# Designing a minibinder against ubiquitin-like protein 5

The binder covers a patch of ubiquitin-like protein 5 made of short strands, connecting loops and a small helix. The patch combines exposed aromatic side chains with lysines and a pair of acidic residues. Facing it is an 84-residue minibinder with three helices.

Target sequence: MIEVVCNDRLGKKVRVKCNSDDTIRDLKKLIAAQTGTRWDKIVLKKWYTIFKDHVSLADYEIHDGMNLELYYQ

Starting binder sequence: GEEEEEELERLIARIQELVDYAAEKMSKKRRRKFMRFVFRQEGKSEDGNVRQLRAVVTKLEARLAKEEALNAAEEEEEEEEENG

Structure prediction before any mutation:
């Protein structure tokens, strides 16, 4: 169980508890449930990396407490 | 200017291409090591600084090649283990 911190463009933080074996798609769905948005409209980035839906958090080296950028398309 | 903006876009696209390749084609071990290195580069280039970003891209390309070479060596070791 890890916690990921997703920062939106307004500086609001969305803190999500998830498993490192979850996919980016799973994380988007958790964010969507928490924010009342659609998961398929969410883009997650860190630096210049745009995270792909089918890849796990562990495979991207996303660890507990890591900050991600949250965008809505 | 316009020329610098175009080069910046190409460099960003190159970084994304390298990361996408790692996500799709590399083994989990090599991908994890490469991604750790990628995120270590965050903060080593100022936004819009083409010179700094160009240097980062060169480092990422070199690191990807290193991780693929290590992966090939590990695959050979596994095959020899089966034959031994």
């Amino acid at each position: 169980m890890i916690e990921v911190v997703c920062n939106d463009r307004l500086g609001k933080k969305v803190r999500v508890k998830c498993n490192s074996d979850d996919t980016i798609r799973d994380l988007k769905k958790l964010i969507a449930a928490q924010t009342g948005t659609r998961w398929d409209k969410i883009v997650l980035k860190k630096w210049y990396t745009i995270f792909k839906d089918h890849v796990s958090l562990a495979d991207y080296e996303i660890h507990d407490g890591m900050n991600l950028e949250l965008y809505y398309q | 200017g316009e020329e610098e903006e175009e080069e910046l876009e190409r460099l960003i696209a190159r970084i994304q291409e390298l990361v996408d390749y790692a996500a799709e084609k590399m083994s989990k071990k090599r991908r994890r090591k490469f991604m750790r290195f990628v995120f270590r580069q965050e903060g080593k280039s100022e936004d819009g600084n083409v010179r700094q970003l160009r240097a980062v891209v060169t480092k990422l390309e070199a690191r990807l090649a290193k991780e693929e070479a290590l992966n090939a060596a590990e695959e050979e070791e596994e095959e020899e283990e089966e034959n031994g």

All structures here are computed models of the two proteins together, and the binding outcomes are predicted from them rather than measured. Each trial mutates the incumbent, meaning the best design so far, and is compared with it. Mutations are always in the binder.

## Trial 1: R31K

Binder R31, in helix 2, lies against target D59 and forms a salt bridge with it. With lysine there, predicted binding is about the same, so the starting design remains the incumbent.

K31 keeps both the contact and the bridge, and binder E24 gains a bridge to target K52. A positive charge seems to serve here whether arginine or lysine supplies it.

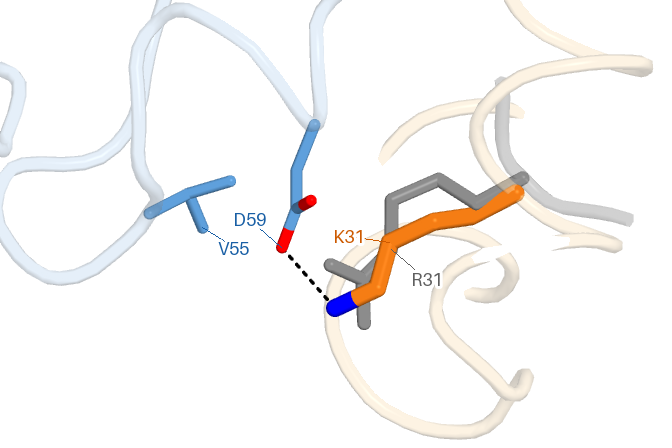
R31K beside target V55 and D59, with the old side chain in gray, the new one in orange and target residues in blue. The close-ups each come from a single predicted structure, whose polar contacts are dashed; only those that persist from model to model count as bonds in the text.

## Trial 2: I12M and F39Q

Binder I12, in helix 1, touches target Y48, while F39, in helix 2, rests against target K46, T49 and F51. Predicted binding holds level, and neither mutation is kept.

M12 still reaches Y48. Q39 gives up the phenylalanine's packing but hydrogen bonds to the target backbone at Y60 and E61. Those bonds may offset the loss, though the pair of mutations leaves that uncertain.

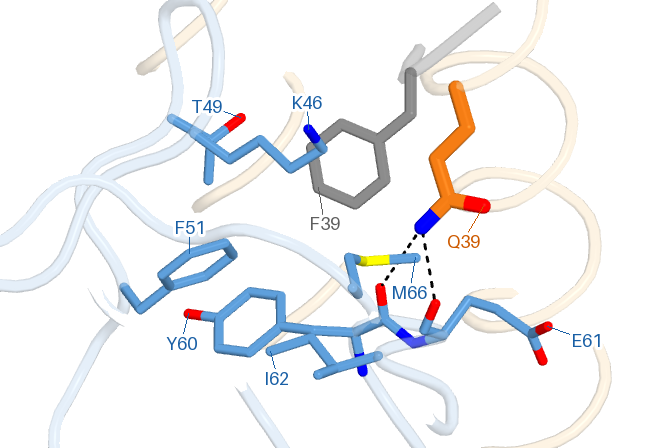
F39Q with target K46, T49, F51, Y60, E61, I62 and M66.

## Trial 3: V38D

Binder V38, in helix 2, sits against target W47. Aspartate makes predicted binding far weaker, and the incumbent stays.

The variant has no reliable modelled placement on the target, so its contacts cannot be read. A carboxylate beside the tryptophan probably loses water without finding a charged partner. Aspartate is also a poor helix former.

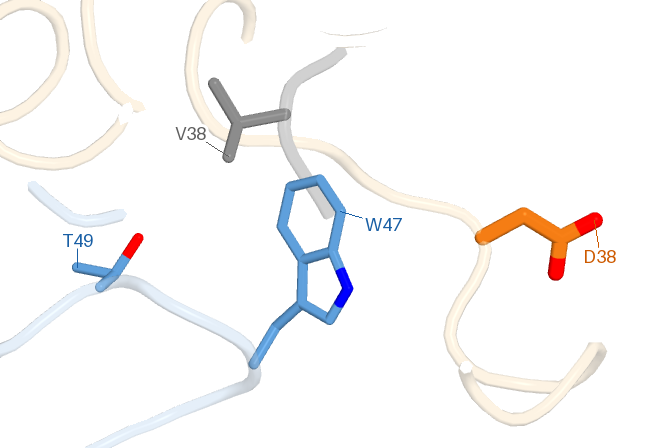
V38D near target W47 and T49, with the variant laid onto the earlier design's pose.

## Trial 4: M35F

Binder M35, in helix 2, contacts target Y60 and E61. Predicted binding is stronger with phenylalanine, and this variant becomes the incumbent.

F35 lies against Y60, without the E61 contact. Elsewhere, binder Q16 settles against target Y48 and binder K28 forms a salt bridge with target D59. A rigid aromatic ring likely fits the tyrosine better than flexible methionine, and has less freedom to lose on binding.

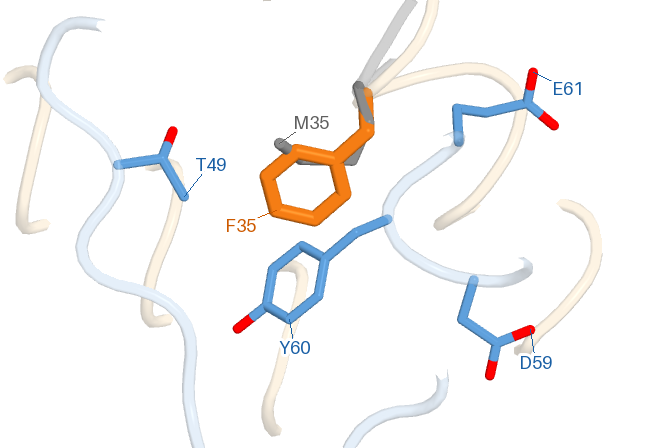
M35F among target T49, D59, Y60 and E61.

## Trial 5: I15E and F39L

Binder I15, in helix 1, touches target W47 and Y48, and F39 covers target K46, T49 and F51. The pair leaves predicted binding far weaker and is dropped.

No dependable complex emerges. Glutamate brings charge to an aromatic surface, while leucine offers less area than phenylalanine and lacks glutamine's hydrogen bonding groups. Either or both could be responsible.

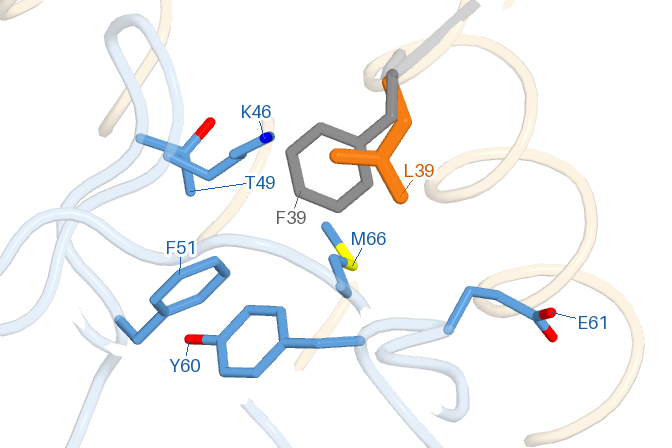
F39L with target K46, T49, F51, Y60, E61 and M66.

## Trial 6: I12S and F35M

Binder I12 meets target Y48, and F35 meets target Y60. Serine and methionine at these positions give weaker predicted binding, so the incumbent is unchanged.

S12 still touches Y48, and M35 contacts Y60 and E61 as it did originally. Binder A23 loses its contact with Y60. Undoing the gain from trial 4 could explain the decline, so any separate cost of serine is unknown.

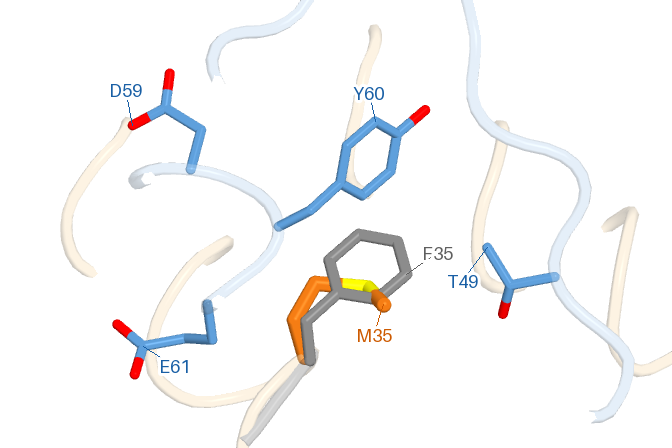
F35M among target T49, D59, Y60 and E61.

## Trial 7: F35A

Here the binder's F35 ring, which rests on target Y60, is cut back to a methyl group. Predicted binding becomes far weaker, and F35 stays.

The model cannot place this variant with confidence. Alanine suits helices, so missing side chain bulk is the likelier cause. At this position the predictions favor phenylalanine, then methionine, with alanine well behind.

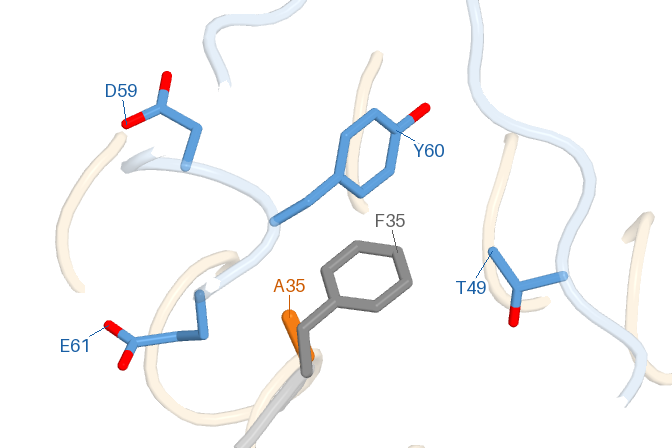
F35A with target T49, D59, Y60 and E61.

## Trial 8: V38Q and E42Y

Both binder residues are in helix 2 and touch target W47, and E42 also forms a salt bridge with target K46. There is no real change in predicted binding, and the incumbent stands.

Q38 hydrogen bonds to target T49, while Y42 lies against W47 and Y48. Binder I15 and Q41 lose contact with W47, so this looks like an even trade. Position 38 can apparently take a neutral polar residue, at least alongside Y42.

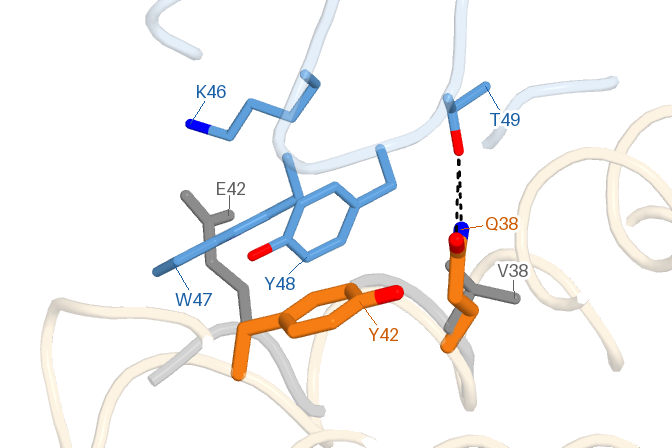
E42Y and V38Q beside target K46, W47, Y48 and T49.

## Trial 9: R31K and F39W

Binder R31 pairs with target D59, and F39 lies over target K46, T49 and F51. Together the mutations produce stronger predicted binding, and both enter the new incumbent.

K31 touches D59 without a salt bridge in this model. W39 keeps K46 and F51, reaches target E61, and hydrogen bonds to the backbone of target Y60. Tryptophan thus combines aromatic packing with a backbone bond like that of Q39 in trial 2. Since R31K alone was neutral in the starting design, F39W is the likelier source of the gain.

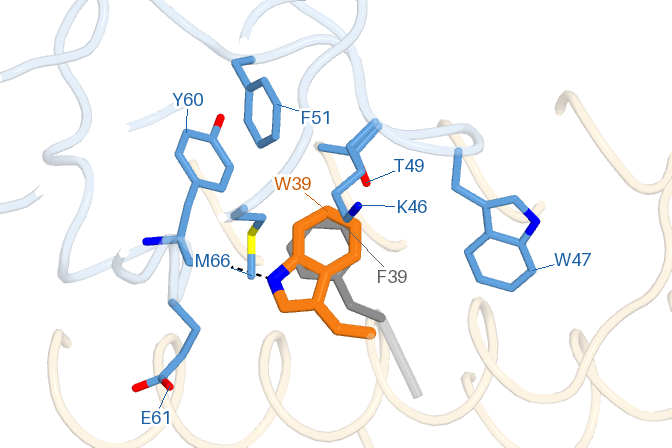
F39W with target K46, W47, T49, F51, Y60, E61 and M66.

## Trial 10: E42Q and S45A

In this incumbent, binder E42 touches target W47, and S45, in the loop after helix 2, only grazes it. Predicted binding comes out about even, so neither mutation is adopted.

Q42 contacts target W47 and Y48 and hydrogen bonds to T49 and the Y48 backbone. A45 just brushes Y48. Binder V38 loses W47 and binder E24 loses its bridge to target K52, which may cancel the benefit of the new bonds.

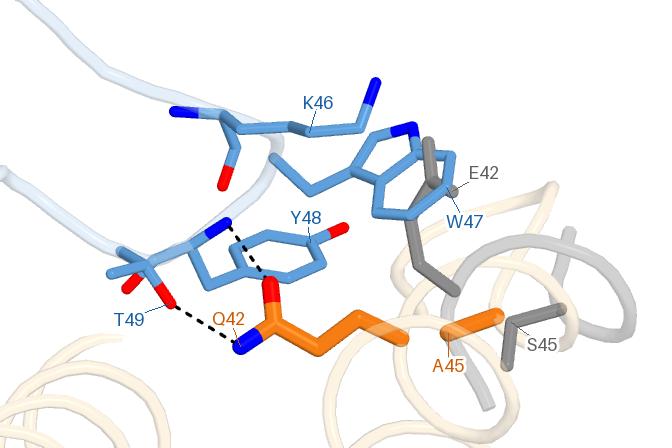
E42Q and S45A near target K46, W47, Y48 and T49.

## Trial 11: E42Q

Binder E42, next to target W47, now becomes glutamine on its own. The result is weaker predicted binding, and glutamate stays.

Q42 touches target K46 and W47 but makes none of the hydrogen bonds seen in trial 10. S45A may have compensated there by allowing a different local fit.

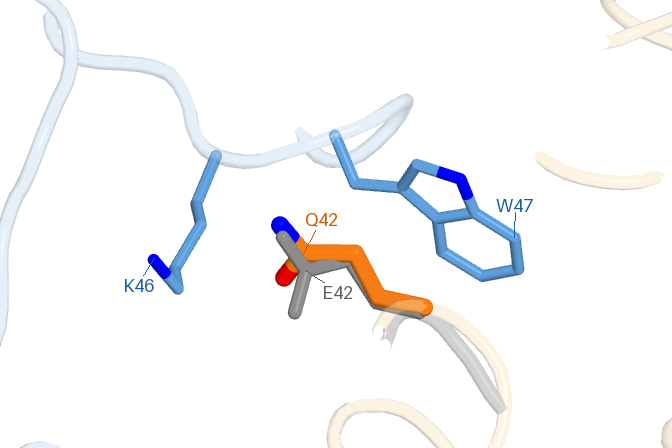
E42Q beside target K46 and W47.

## Trial 12: K28V and R32K

Binder K28, in helix 2, touches target D59. One turn along, R32 contacts target A58, D59 and E61 and forms a salt bridge with D59. Predicted binding is essentially unchanged, and the incumbent carries on.

V28 and K32 touch the same residues as before. The bridge from position 32 disappears, but binder K31 forms one with D59, suggesting that neighboring basic residues can cover for each other.

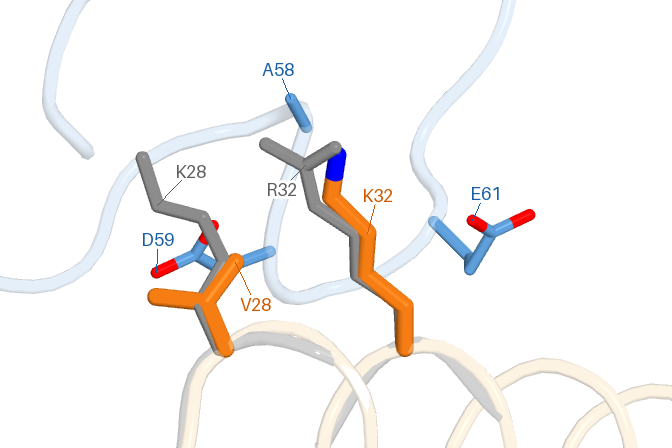
R32K and K28V facing target A58, D59 and E61.

## Trial 13: E42M

Methionine replaces binder E42 at its contact with target W47. Predicted binding neither rises nor falls appreciably, and the mutation is not kept.

M42 touches target K46 and W47, just as Q42 did in trial 11, so those contacts don't explain the different outcomes. Negative charge is evidently not essential here. Methionine may make up for its absence through better nonpolar packing.

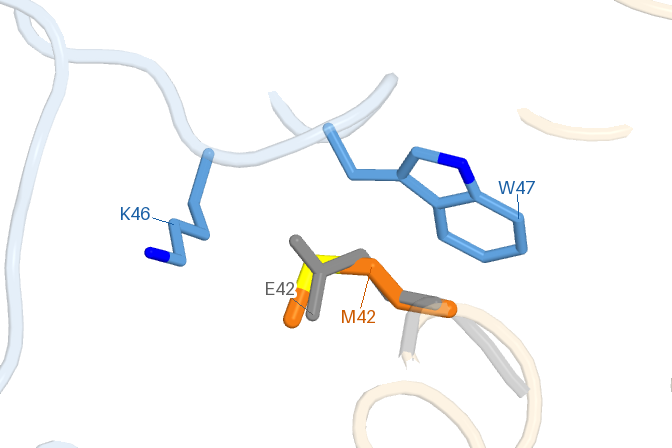
E42M beside target K46 and W47.

## Trial 14: K28L and V38F

Binder K28 sits by target D59, and V38 by target W47. With leucine and phenylalanine, predicted binding is weaker, and both mutations are discarded.

L28 makes only glancing contact with D59, while F38 still meets W47. Losing the lysine was tolerated in trial 12, which hints that phenylalanine is too bulky at 38, but neither mutation is tested alone.

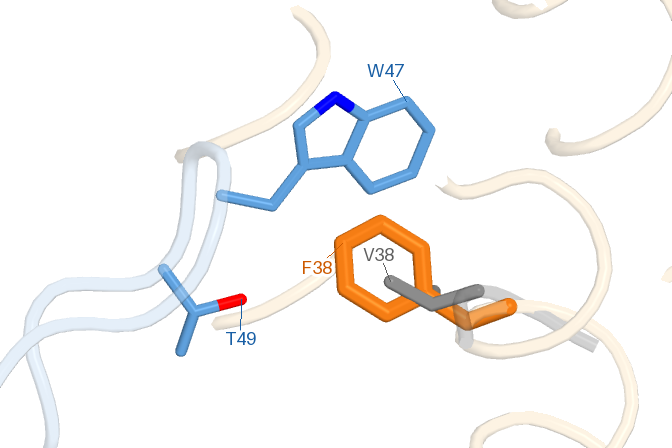
V38F near target W47 and T49.

## Trial 15: Q52E and E77A

Binder Q52 and E77 are in helix 3, and neither has a consistent contact with the target. The pair yields stronger predicted binding and is carried into the new incumbent.

The new side chains also make no lasting target contact. Binder K28 regains its salt bridge to target D59, and binder S45 moves against target W47. An indirect effect on helix stability or positioning is possible, but the contacts don't establish the cause or which mutation matters.

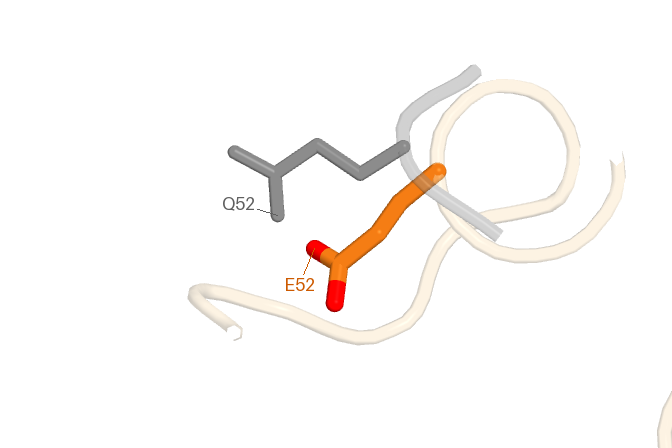
Q52E, with no target residue close enough to be drawn.

## Trial 16: R32D and L53I

Binder R32 lies along target A58, D59 and E61, bridging to D59, while L53, in helix 3, touches target Y48. Predicted binding is far weaker for this pair, and the incumbent is retained.

I53 keeps the Y48 contact, but D32 places a negative charge close to both D59 and E61. Replacing attraction with repulsion is the most plausible cause, although a contribution from L53I cannot be excluded.

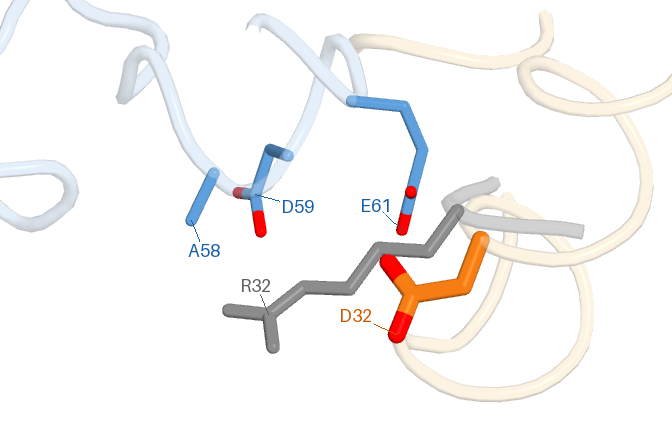
R32D facing target A58, D59 and E61.

## The resulting design

The best design comes from trial 15 and carries R31K, M35F, F39W, Q52E and E77A. Its predicted binding is far stronger than that of the starting design, and its interface is modelled with confidence.

Final binder sequence: GEEEEEELERLIARIQELVDYAAEKMSKKRKRKFFRFVWRQEGKSEDGNVRELRAVVTKLEARLAKEEALNAAEEEAEEEEENG

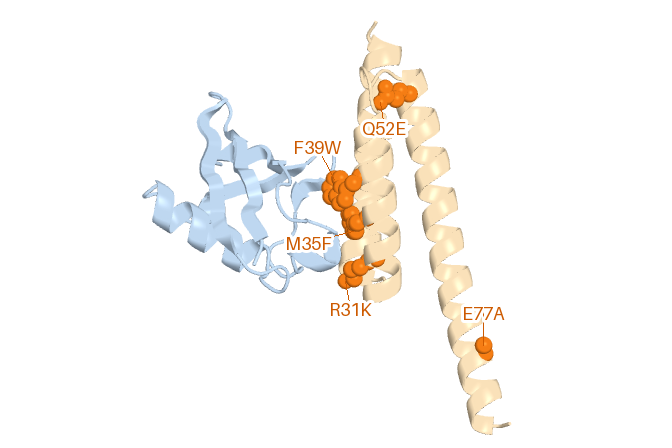
The whole final complex, with the target in pale blue, the binder in pale orange and side chains that differ from the start as orange spheres.

## What this target wants from a binder

The predictions favor large aromatics in the middle of binder helix 2. F35 against target Y60 has the clearest support. W39 appears to add both broad packing, across target K46, T49, F51, E61 and M66 in the final model, and a hydrogen bond to the Y60 backbone.

Target W47 and Y48 are covered largely by aliphatic binder residues: V38 and V56 on the tryptophan, and I12, I15 and L53 on the tyrosine. Binder position 42 is more permissive, accepting glutamate or methionine, though glutamine alone weakens predicted binding.

Opposite target D59 and E61, the models favor positive charge, supplied by binder K28, K31, R32 and R36. Binder D20 and E24 complement target K52 and H54. Positions outside the interface can also matter, as Q52E with E77A suggests.

The predictions argue most directly against alanine at binder position 35 and aspartate at 38. Evidence from paired mutations also cautions against acidic residues at 15 or 32, leucine at 39 and a bulky ring at 38.